Mutations in a minibinder against TsaE

The target was Eubacterium TsaE, the tRNA threonylcarbamoyladenosine biosynthesis protein: MKITIKTESPEATRRLGADFGSLLSGPHTILLTGGMGAGKTAVTKGIVEGMGIFDDVSSPTYTLVNAYEDGDKKVYHFDLYRLGDPEELYEMGFEDYLREGCSLIIEWPQVACDYPFTSKIIFALDQTEKPEERLITIETEEAAVIDGLKELGW

The starting design was an 85-residue helical minibinder: MKRKRELSFFEFAFVMALFLIANDPERRAEFAAQFPPEKGKIVQEMQDVAKKYRLLLKGASEEEKKRIREEMKREMEEYFERLDQ

Computed backbone of the complex, before any changes:
């Protein structure tokens, strides 16, 4: 299932992230795609705030992984763009940590990751000819997320 | 009684990064250079540990992998203590 939404400003893109994040119950893995400058940092900040986490969000450029926590809510934020084979995460027992109630936001710039993620959602940002405009495609098996976005006016 | 969640949470994230770049000398150097020289030296040692366990896990049965992961976690904890100074 998928929805495509056009946003006309960075503020709208961040608000979409917050509304999206607010609709997620339990741990999710969000594959965040889009080119450099597409607004991945702004939407990440929205998503994290929508999940109820009010920690500062920073780019993972200096650190390959950021971790955000507020009460029982936890998010890892990865930039896998230049990293090696994702199979290595499996070898080290990555899935055991997902069961602790952590959500993931993974910046995977151009290639779909074949990780067997639980509750995977693809969140794609595409630029248009208008510099502040984005086409945002959200693909999920969870109809409640799509329906909730429509109810919120998206 | 329980371990601090933040250190375990961040420790796993850090170890994941080390595993992903363990066999890439250029990326290892770039990663270590993000830290002050003293901490960068500790990170380089951790990169060698990650490379060792990556090899051990590759050669292990699924049953053995659980033990190897626990050994890796214990060894890495000593390095995280050194990073905190």
């Amino acid at each position: 299932m998928k929805i495509t939404i056009k946003t006309e400003s960075p503020e709208a893109t961040r608000r979409l992230g917050a509304d999206f994040g607010s609709l997620l119950s339990g741990p999710h893995t969000i594959l965040l795609t889009g080119g450099m400058g597409a607004g991945k940092t702004a939407v990440t900040k929205g998503i994290v705030e929508g999940m109820g986490i009010f920690d500062d969000v920073s780019s993972p450029t200096y650190t390959l992984v950021n971790a955000y926590e507020d009460g029982d809510k936890k998010v890892y934020h990865f930039d896998l763009y230049r990293l090696g084979d994702p199979e290595e995460l499996y070898e080290m027992g990555f899935e055991d940590y997902l069961r602790e109630g952590c959500s993931l936001i993974i910046e995977w710039p151009q290639v779909a990751c074949d990780y067997p993620f639980t509750s995977k959602i693809i969140f794609a940002l595409d630029q248009t000819e208008k510099p502040e405009e984005r086409l945002i495609t959200i693909e999920t098996e969870e109809a409640a997320v799509i329906d909730g976005l429509k109810e919120l006016g998206w | 009684m329980k371990r601090k969640r933040e250190l375990s949470f961040f420790e796993f994230a850090f170890v994941m990064a080390l595993f992903l770049i363990a066999n890439d000398p250029e990326r290892r150097a770039e990663f270590a250079a993000q830290f002050p020289p003293e901490k960068g030296k500790i990170v380089q040692e951790m990169q060698d540990v990650a490379k060792k366990y990556r090899l051990l896990l590759k050669g292990a049965s699924e049953e053995e992998k659980k033990r190897i992961r626990e050994e890796m976690k214990r060894e890495m904890e000593e390095y995280f203590e050194r990073l905190d100074q």

The binder's first helix lay across target strand residues A67, Y76 and F78 and a hydrophobic patch of L89, M92, F94 and Y97. Its second helix reached the target loops bearing Y62 and R82, and its third and fourth met the target around E88 and E91. Nothing was tested at the bench; all structures and effects on binding are model predictions.

Candidate 1. F12V and R27V replaced a ring resting on target M92, F94 and Y97 and an arginine lying against target L83 and the like-charged R82. The candidate scored about level with the start, which was kept. It had no reliable pose, so contacts could not explain the tie.

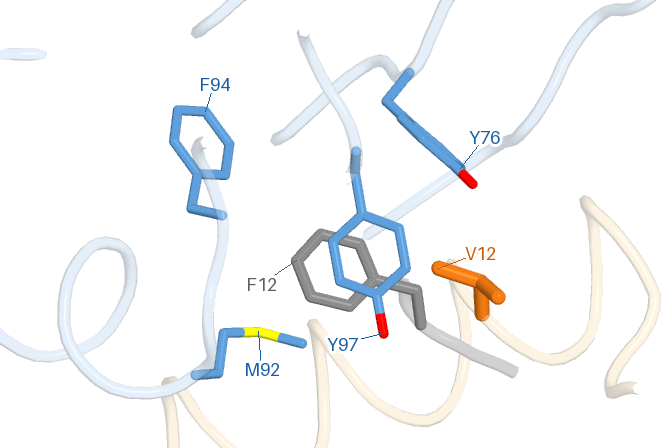
Binder F12V near target Y76, M92, F94 and Y97, with the old side chain gray, the new one orange and target residues blue. The close-ups each come from a single predicted structure, whose polar contacts are dashed; the discussion ignores those that don't recur across predictions.

Candidate 2. A17I enlarged an alanine that grazed target L64 and V65, and E30R reversed a charge with no lasting target contact. The pair scored below the start and was dropped. The model could not place it with confidence. Isoleucine may have crowded the target backbone, though E30R could also have contributed.

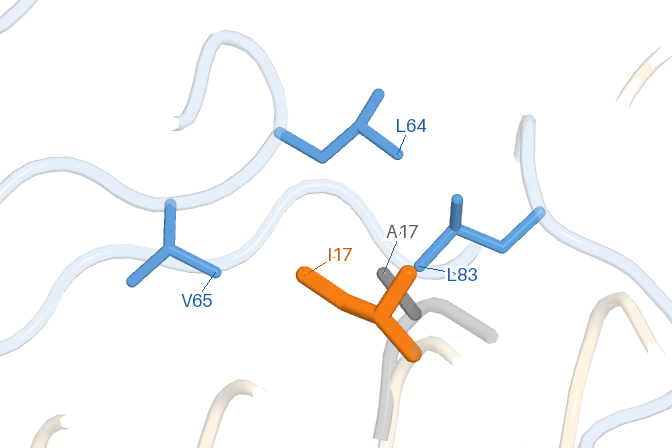
Binder A17I near target L64, V65 and L83.

Candidate 3. E6K changed a loop residue clear of the target, while F12I removed the ring from target M92, F94 and Y97. The prediction hardly moved, and the start was retained. Binder K6 found no steady partner, and I12 settled against target Y76 and Y97, perhaps trading one hydrophobic contact for a comparable one.

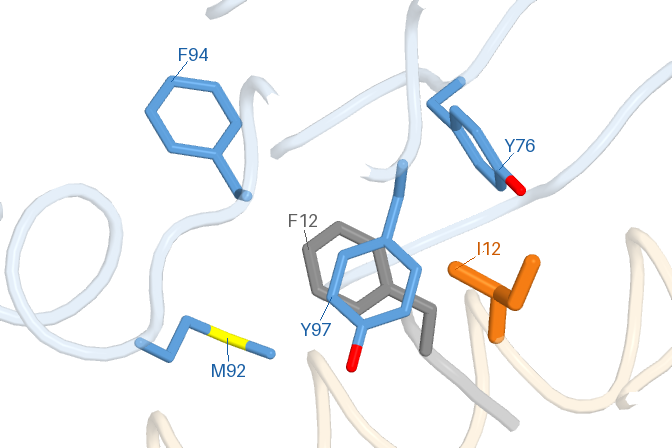
Binder F12I among target Y76, M92, F94 and Y97.

Candidate 4. F12E put an acid in place of the same ring, E30G and F31A trimmed residues without steady target contacts, and R54Q removed a salt bridge to target E88. The result was another tie, and none was kept. Binder E12 hydrogen-bonded to target Y76, while Q54 only brushed E88 and E91. Neither the ring nor the salt bridge appeared essential.

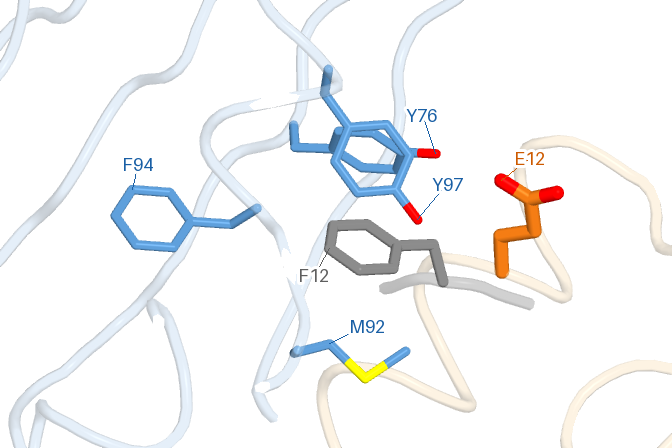
Binder F12E among target Y76, M92, F94 and Y97.

Candidate 5. R27T replaced the arginine beside target R82 and L83, and L57V shortened a leucine just within reach of target E91 and M92. Predicted affinity was essentially unchanged, so the start stayed. Binder T27 hydrogen-bonded to target R82 and V57 leaned on E91, but binder K65 lost its salt bridge to E91. These changes may have cancelled out.

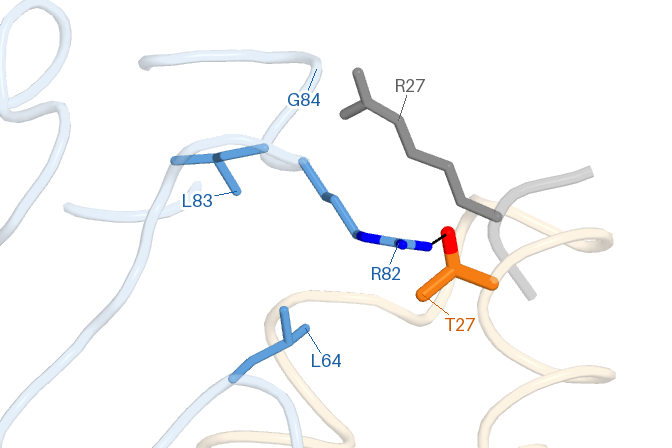
Binder R27T near target L64, R82, L83 and G84.

Candidate 6. F10H replaced a ring on target A67, and F12I the ring on M92, F94 and Y97. A17S altered the alanine skimming target L64 and V65, and E30W a glutamate with no steady partner. Together they gave a predicted gain and became the best design so far. Binder H10 hydrogen-bonded to target E69 and the A67 backbone, S17 bonded to the T63 and V65 backbone, and W30 lay against Y62. Binder I12 again met target Y76 and Y97. Since F12I had tied in candidate 3, the new hydrogen bonds and aromatic packing were the likelier causes, though none was isolated.

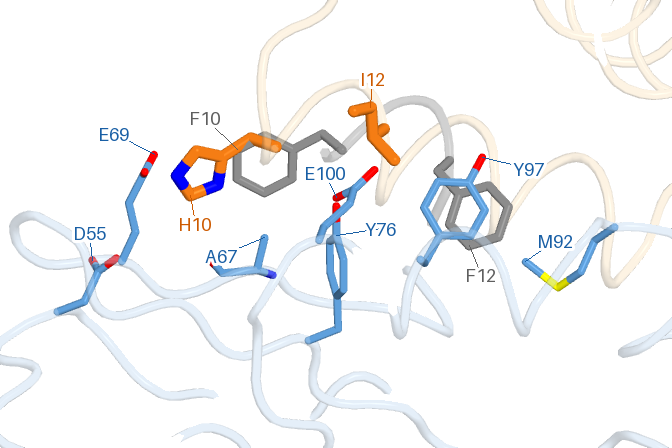
Binder F12I and F10H near target A67, E69, Y76, M92 and Y97.

Candidate 7. S17L removed the hydroxyl bonded to the target backbone, and L20A shortened a leucine touching target L64, L83 and M92. R27L and R54E replaced arginines lying against target R82 and E88, respectively. The candidate scored far below the best design so far and was discarded. No dependable pose emerged. Lost hydrogen bonds, an emptied hydrophobic pocket and an acid facing target E88 were all plausible causes.

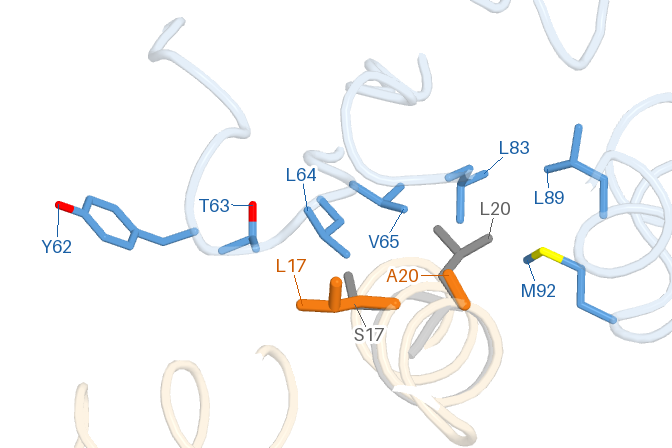
Binder L20A and S17L, overlaid on the earlier design's pose, near target T63, L64, V65, L83 and M92.

Candidate 8. A13V enlarged an alanine tucked against target V65 and Y76, and Q34E added charge to a glutamine resting on target Y62. The pair was expected to reduce affinity sharply and was not kept. Its placement was uncertain, but a branched side chain at binder position 13 may have held the helix off the target's strands.

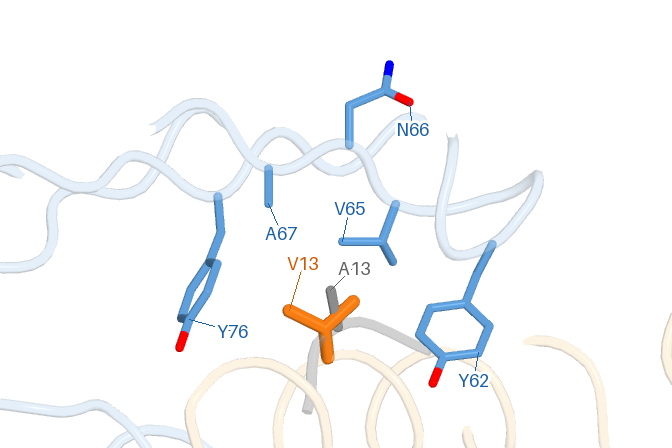
Binder A13V near target V65, N66, A67 and Y76.

Candidate 9. I12W enlarged the residue on target Y76 and Y97, and F19Q made the residue on target M92 polar. The candidate came out even with candidate 6, which was retained. Binder W12 touched target Y97, and Q19 still lay on M92. Position 12 again seemed tolerant of very different side chains.

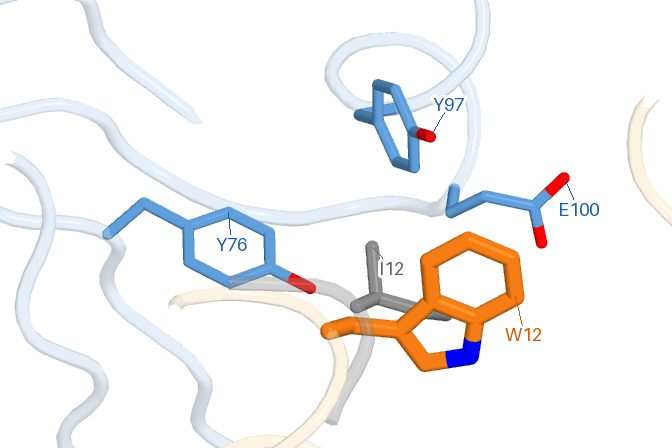
Binder I12W near target Y76, Y97 and E100.

Candidate 10. F9T removed a ring spread over target A67 to E69, K74 to Y76, and C102. M16I shortened a methionine touching target V65, Y76, F78, M92 and Y97. This pair came out ahead in the prediction and was carried forward. Binder T9 hydrogen-bonded to target E69, in place of H10, and stayed against K74 and Y76, while I16 kept V65 and M92. Binder E6 gained a salt bridge to target R99, and R27 a hydrogen bond to the T61 backbone. The smaller side chains may have let the binder seat differently.

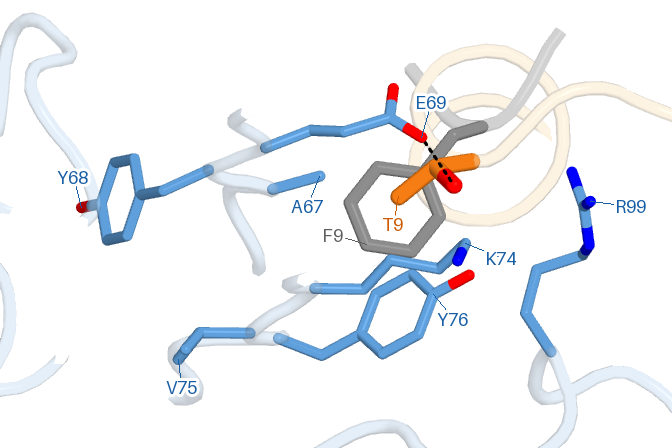
Binder F9T near target A67, Y68, E69, K74 and Y76.

Candidate 11. V15A trimmed a valine on target Y97, and I16S replaced the isoleucine on target V65 and M92. The result was inferior by the score, and both were dropped. Binder A15 lost steady contact, while S16 stayed on target V65 and hydrogen-bonded to Y97 but left M92. One hydrogen bond probably could not repay the lost hydrophobic cover.

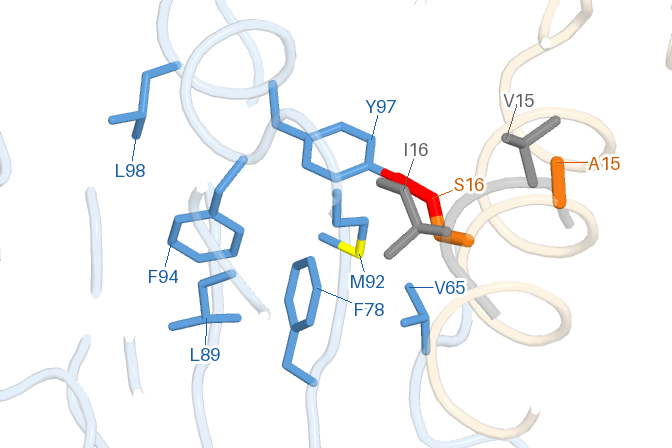
Binder I16S and V15A near target V65, M92, F94 and Y97.

Candidate 12. R27I replaced an arginine that now bonded to the backbone of target T61 and Y62. R69V replaced one that bonded to the backbone of target E91 and M92 and lay over G93. A large predicted loss followed, leaving candidate 10 in place. The model found no convincing pose. Neither new side chain could make those hydrogen bonds. Valine and threonine at position 27 had appeared in ties, but before R27 reached that backbone, so either mutation could have been responsible.

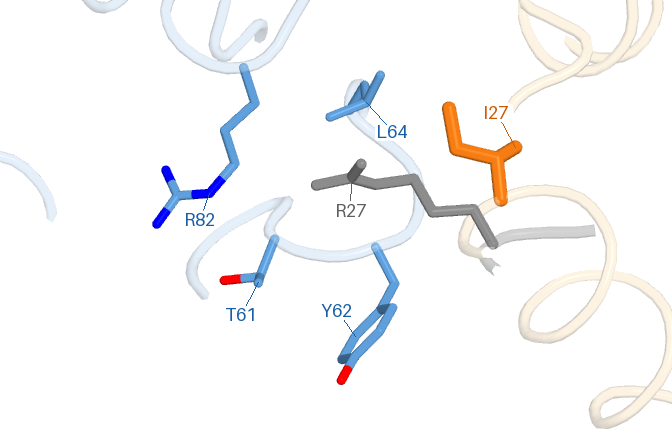
Binder R27I, overlaid on the earlier design's pose, near target T61, Y62, L64 and R82.

Candidate 13. V15F enlarged the valine on target Y97, and D24M replaced a loop aspartate with no regular target contact. The pair was expected to enhance affinity and became the best design so far. Binder F15 spanned target M92 and Y97, and I12 gained L98, whereas M24 merely skimmed L64, R82 and G84. Broader hydrophobic cover from the ring was the likelier reason, consistent with the loss in candidate 11.

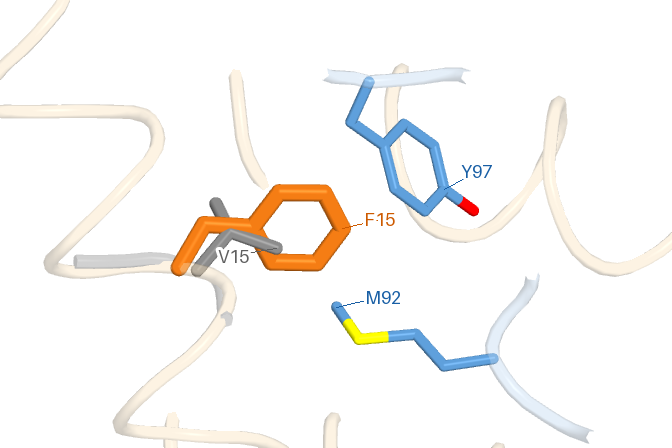
Binder V15F beside target M92 and Y97.

Candidate 14. L20W enlarged the leucine on target L64, L83 and L89, and F31M replaced a ring on target T63. The candidate scored above the best design so far and took its place. Binder W20 kept the leucine's partners and also reached target V65, F78, L80 and F94, while M31 made no steady contact. The indole probably filled a pocket that leucine had left partly empty. The gain came despite the loss of binder R54's salt bridge to target E88.

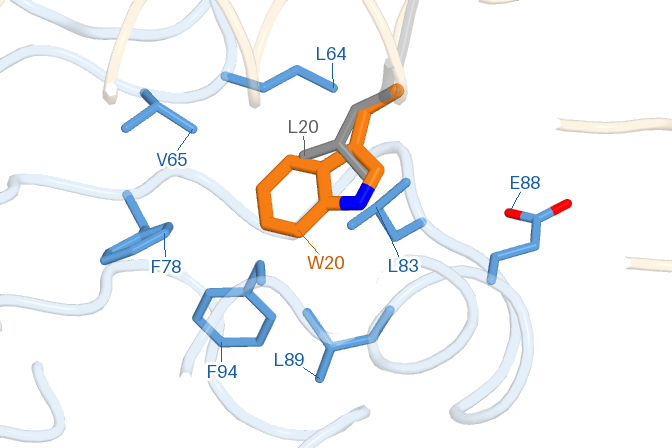
Binder L20W among target L64, V65, F78, L83, L89 and F94.

Candidate 15. L7W changed a loop residue whose backbone bonded to target R99, and F19L replaced the ring on target M92. The pair came out far behind in the prediction and was discarded. Both positions kept those contacts, and binder R54 regained its salt bridge, but binder F15 and I16 lost target M92, and I16 also lost F94. Looser packing may have contributed. Glutamine at position 19 had been tolerated earlier, however, and the contacts did not fully explain so large a drop.

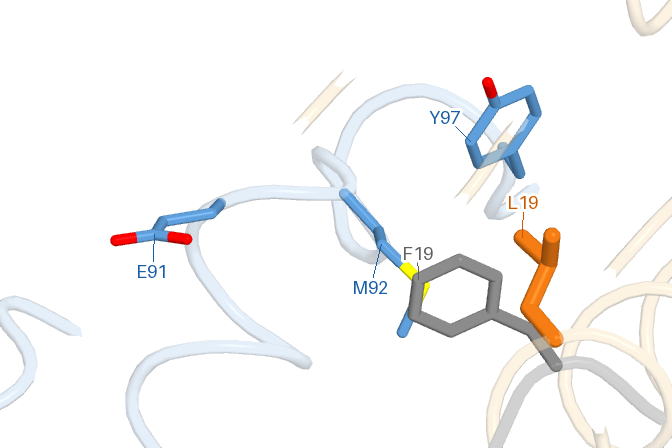
Binder F19L near target E91, M92 and Y97.

Candidate 16. S8L altered a loop serine at the fringe of target R99, and A13I enlarged the alanine on target Y76. The candidate was far inferior by the score and was not kept. It had no trustworthy pose. As in candidate 8, a branched residue at position 13 probably lacked room, although neither mutation there was tested alone.

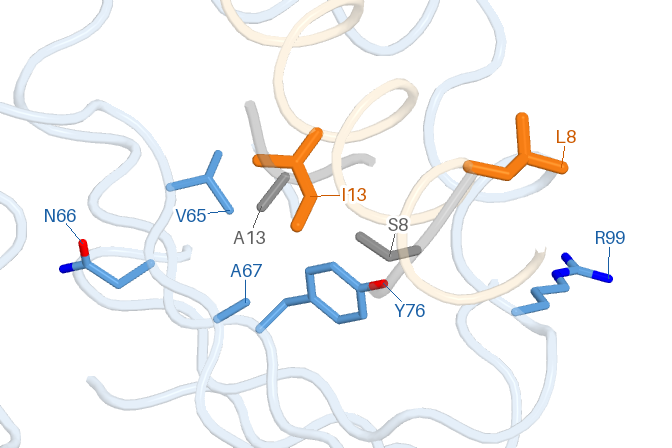
Binder A13I and S8L near target V65, A67, Y76 and R99.

Candidate 14 was the best overall, scoring far above the start with a confidently predicted interface. It carried F9T, F10H, F12I, V15F, M16I, A17S, L20W, D24M, E30W and F31M: MKRKRELSTHEIAFFISLFWIANMPERRAWMAAQFPPEKGKIVQEMQDVAKKYRLLLKGASEEEKKRIREEMKREMEEYFERLDQ

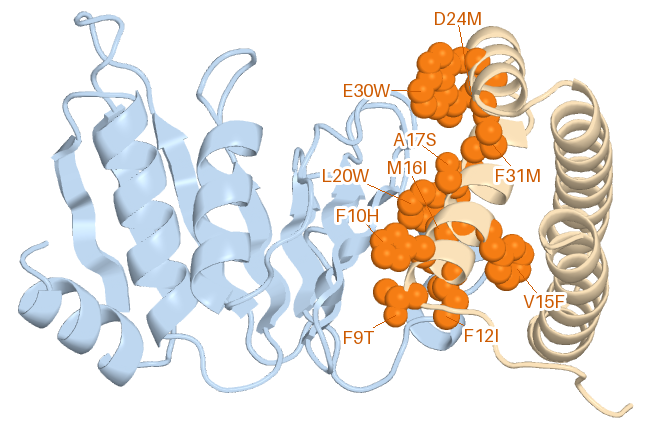
The whole final complex, with the target pale blue, the binder pale orange and side chains that differ from the start as orange spheres.

For this target, the predictions favored a first helix that fills the hydrophobic surface while staying compact against the strands. They favored tryptophan at binder position 20, in the pocket lined by target L64, F78, L83, L89 and F94, and hydrophobic residues at 15, 16 and 19 over target M92, with F15 also covering Y97. Small residues suited binder positions 13 and 17: alanine against target Y76 and serine bonding to the T63 backbone.

Around that core, the favored design used binder T9 and H10 for hydrogen bonds to target E69 and A67, W30 to cover Y62, and R27 and R69 to bond to the target backbone at T61 and Y90 to M92. Binder position 12 was permissive, and the salt bridge to target E88 appeared dispensable. Because mutations came in groups, each preference remains an inference. The predictions argued against bulky aliphatic residues at binder positions 13 and 17, shrinking 15, 16 or 20 to alanine or serine, and replacing both backbone-bonding arginines with hydrophobic residues.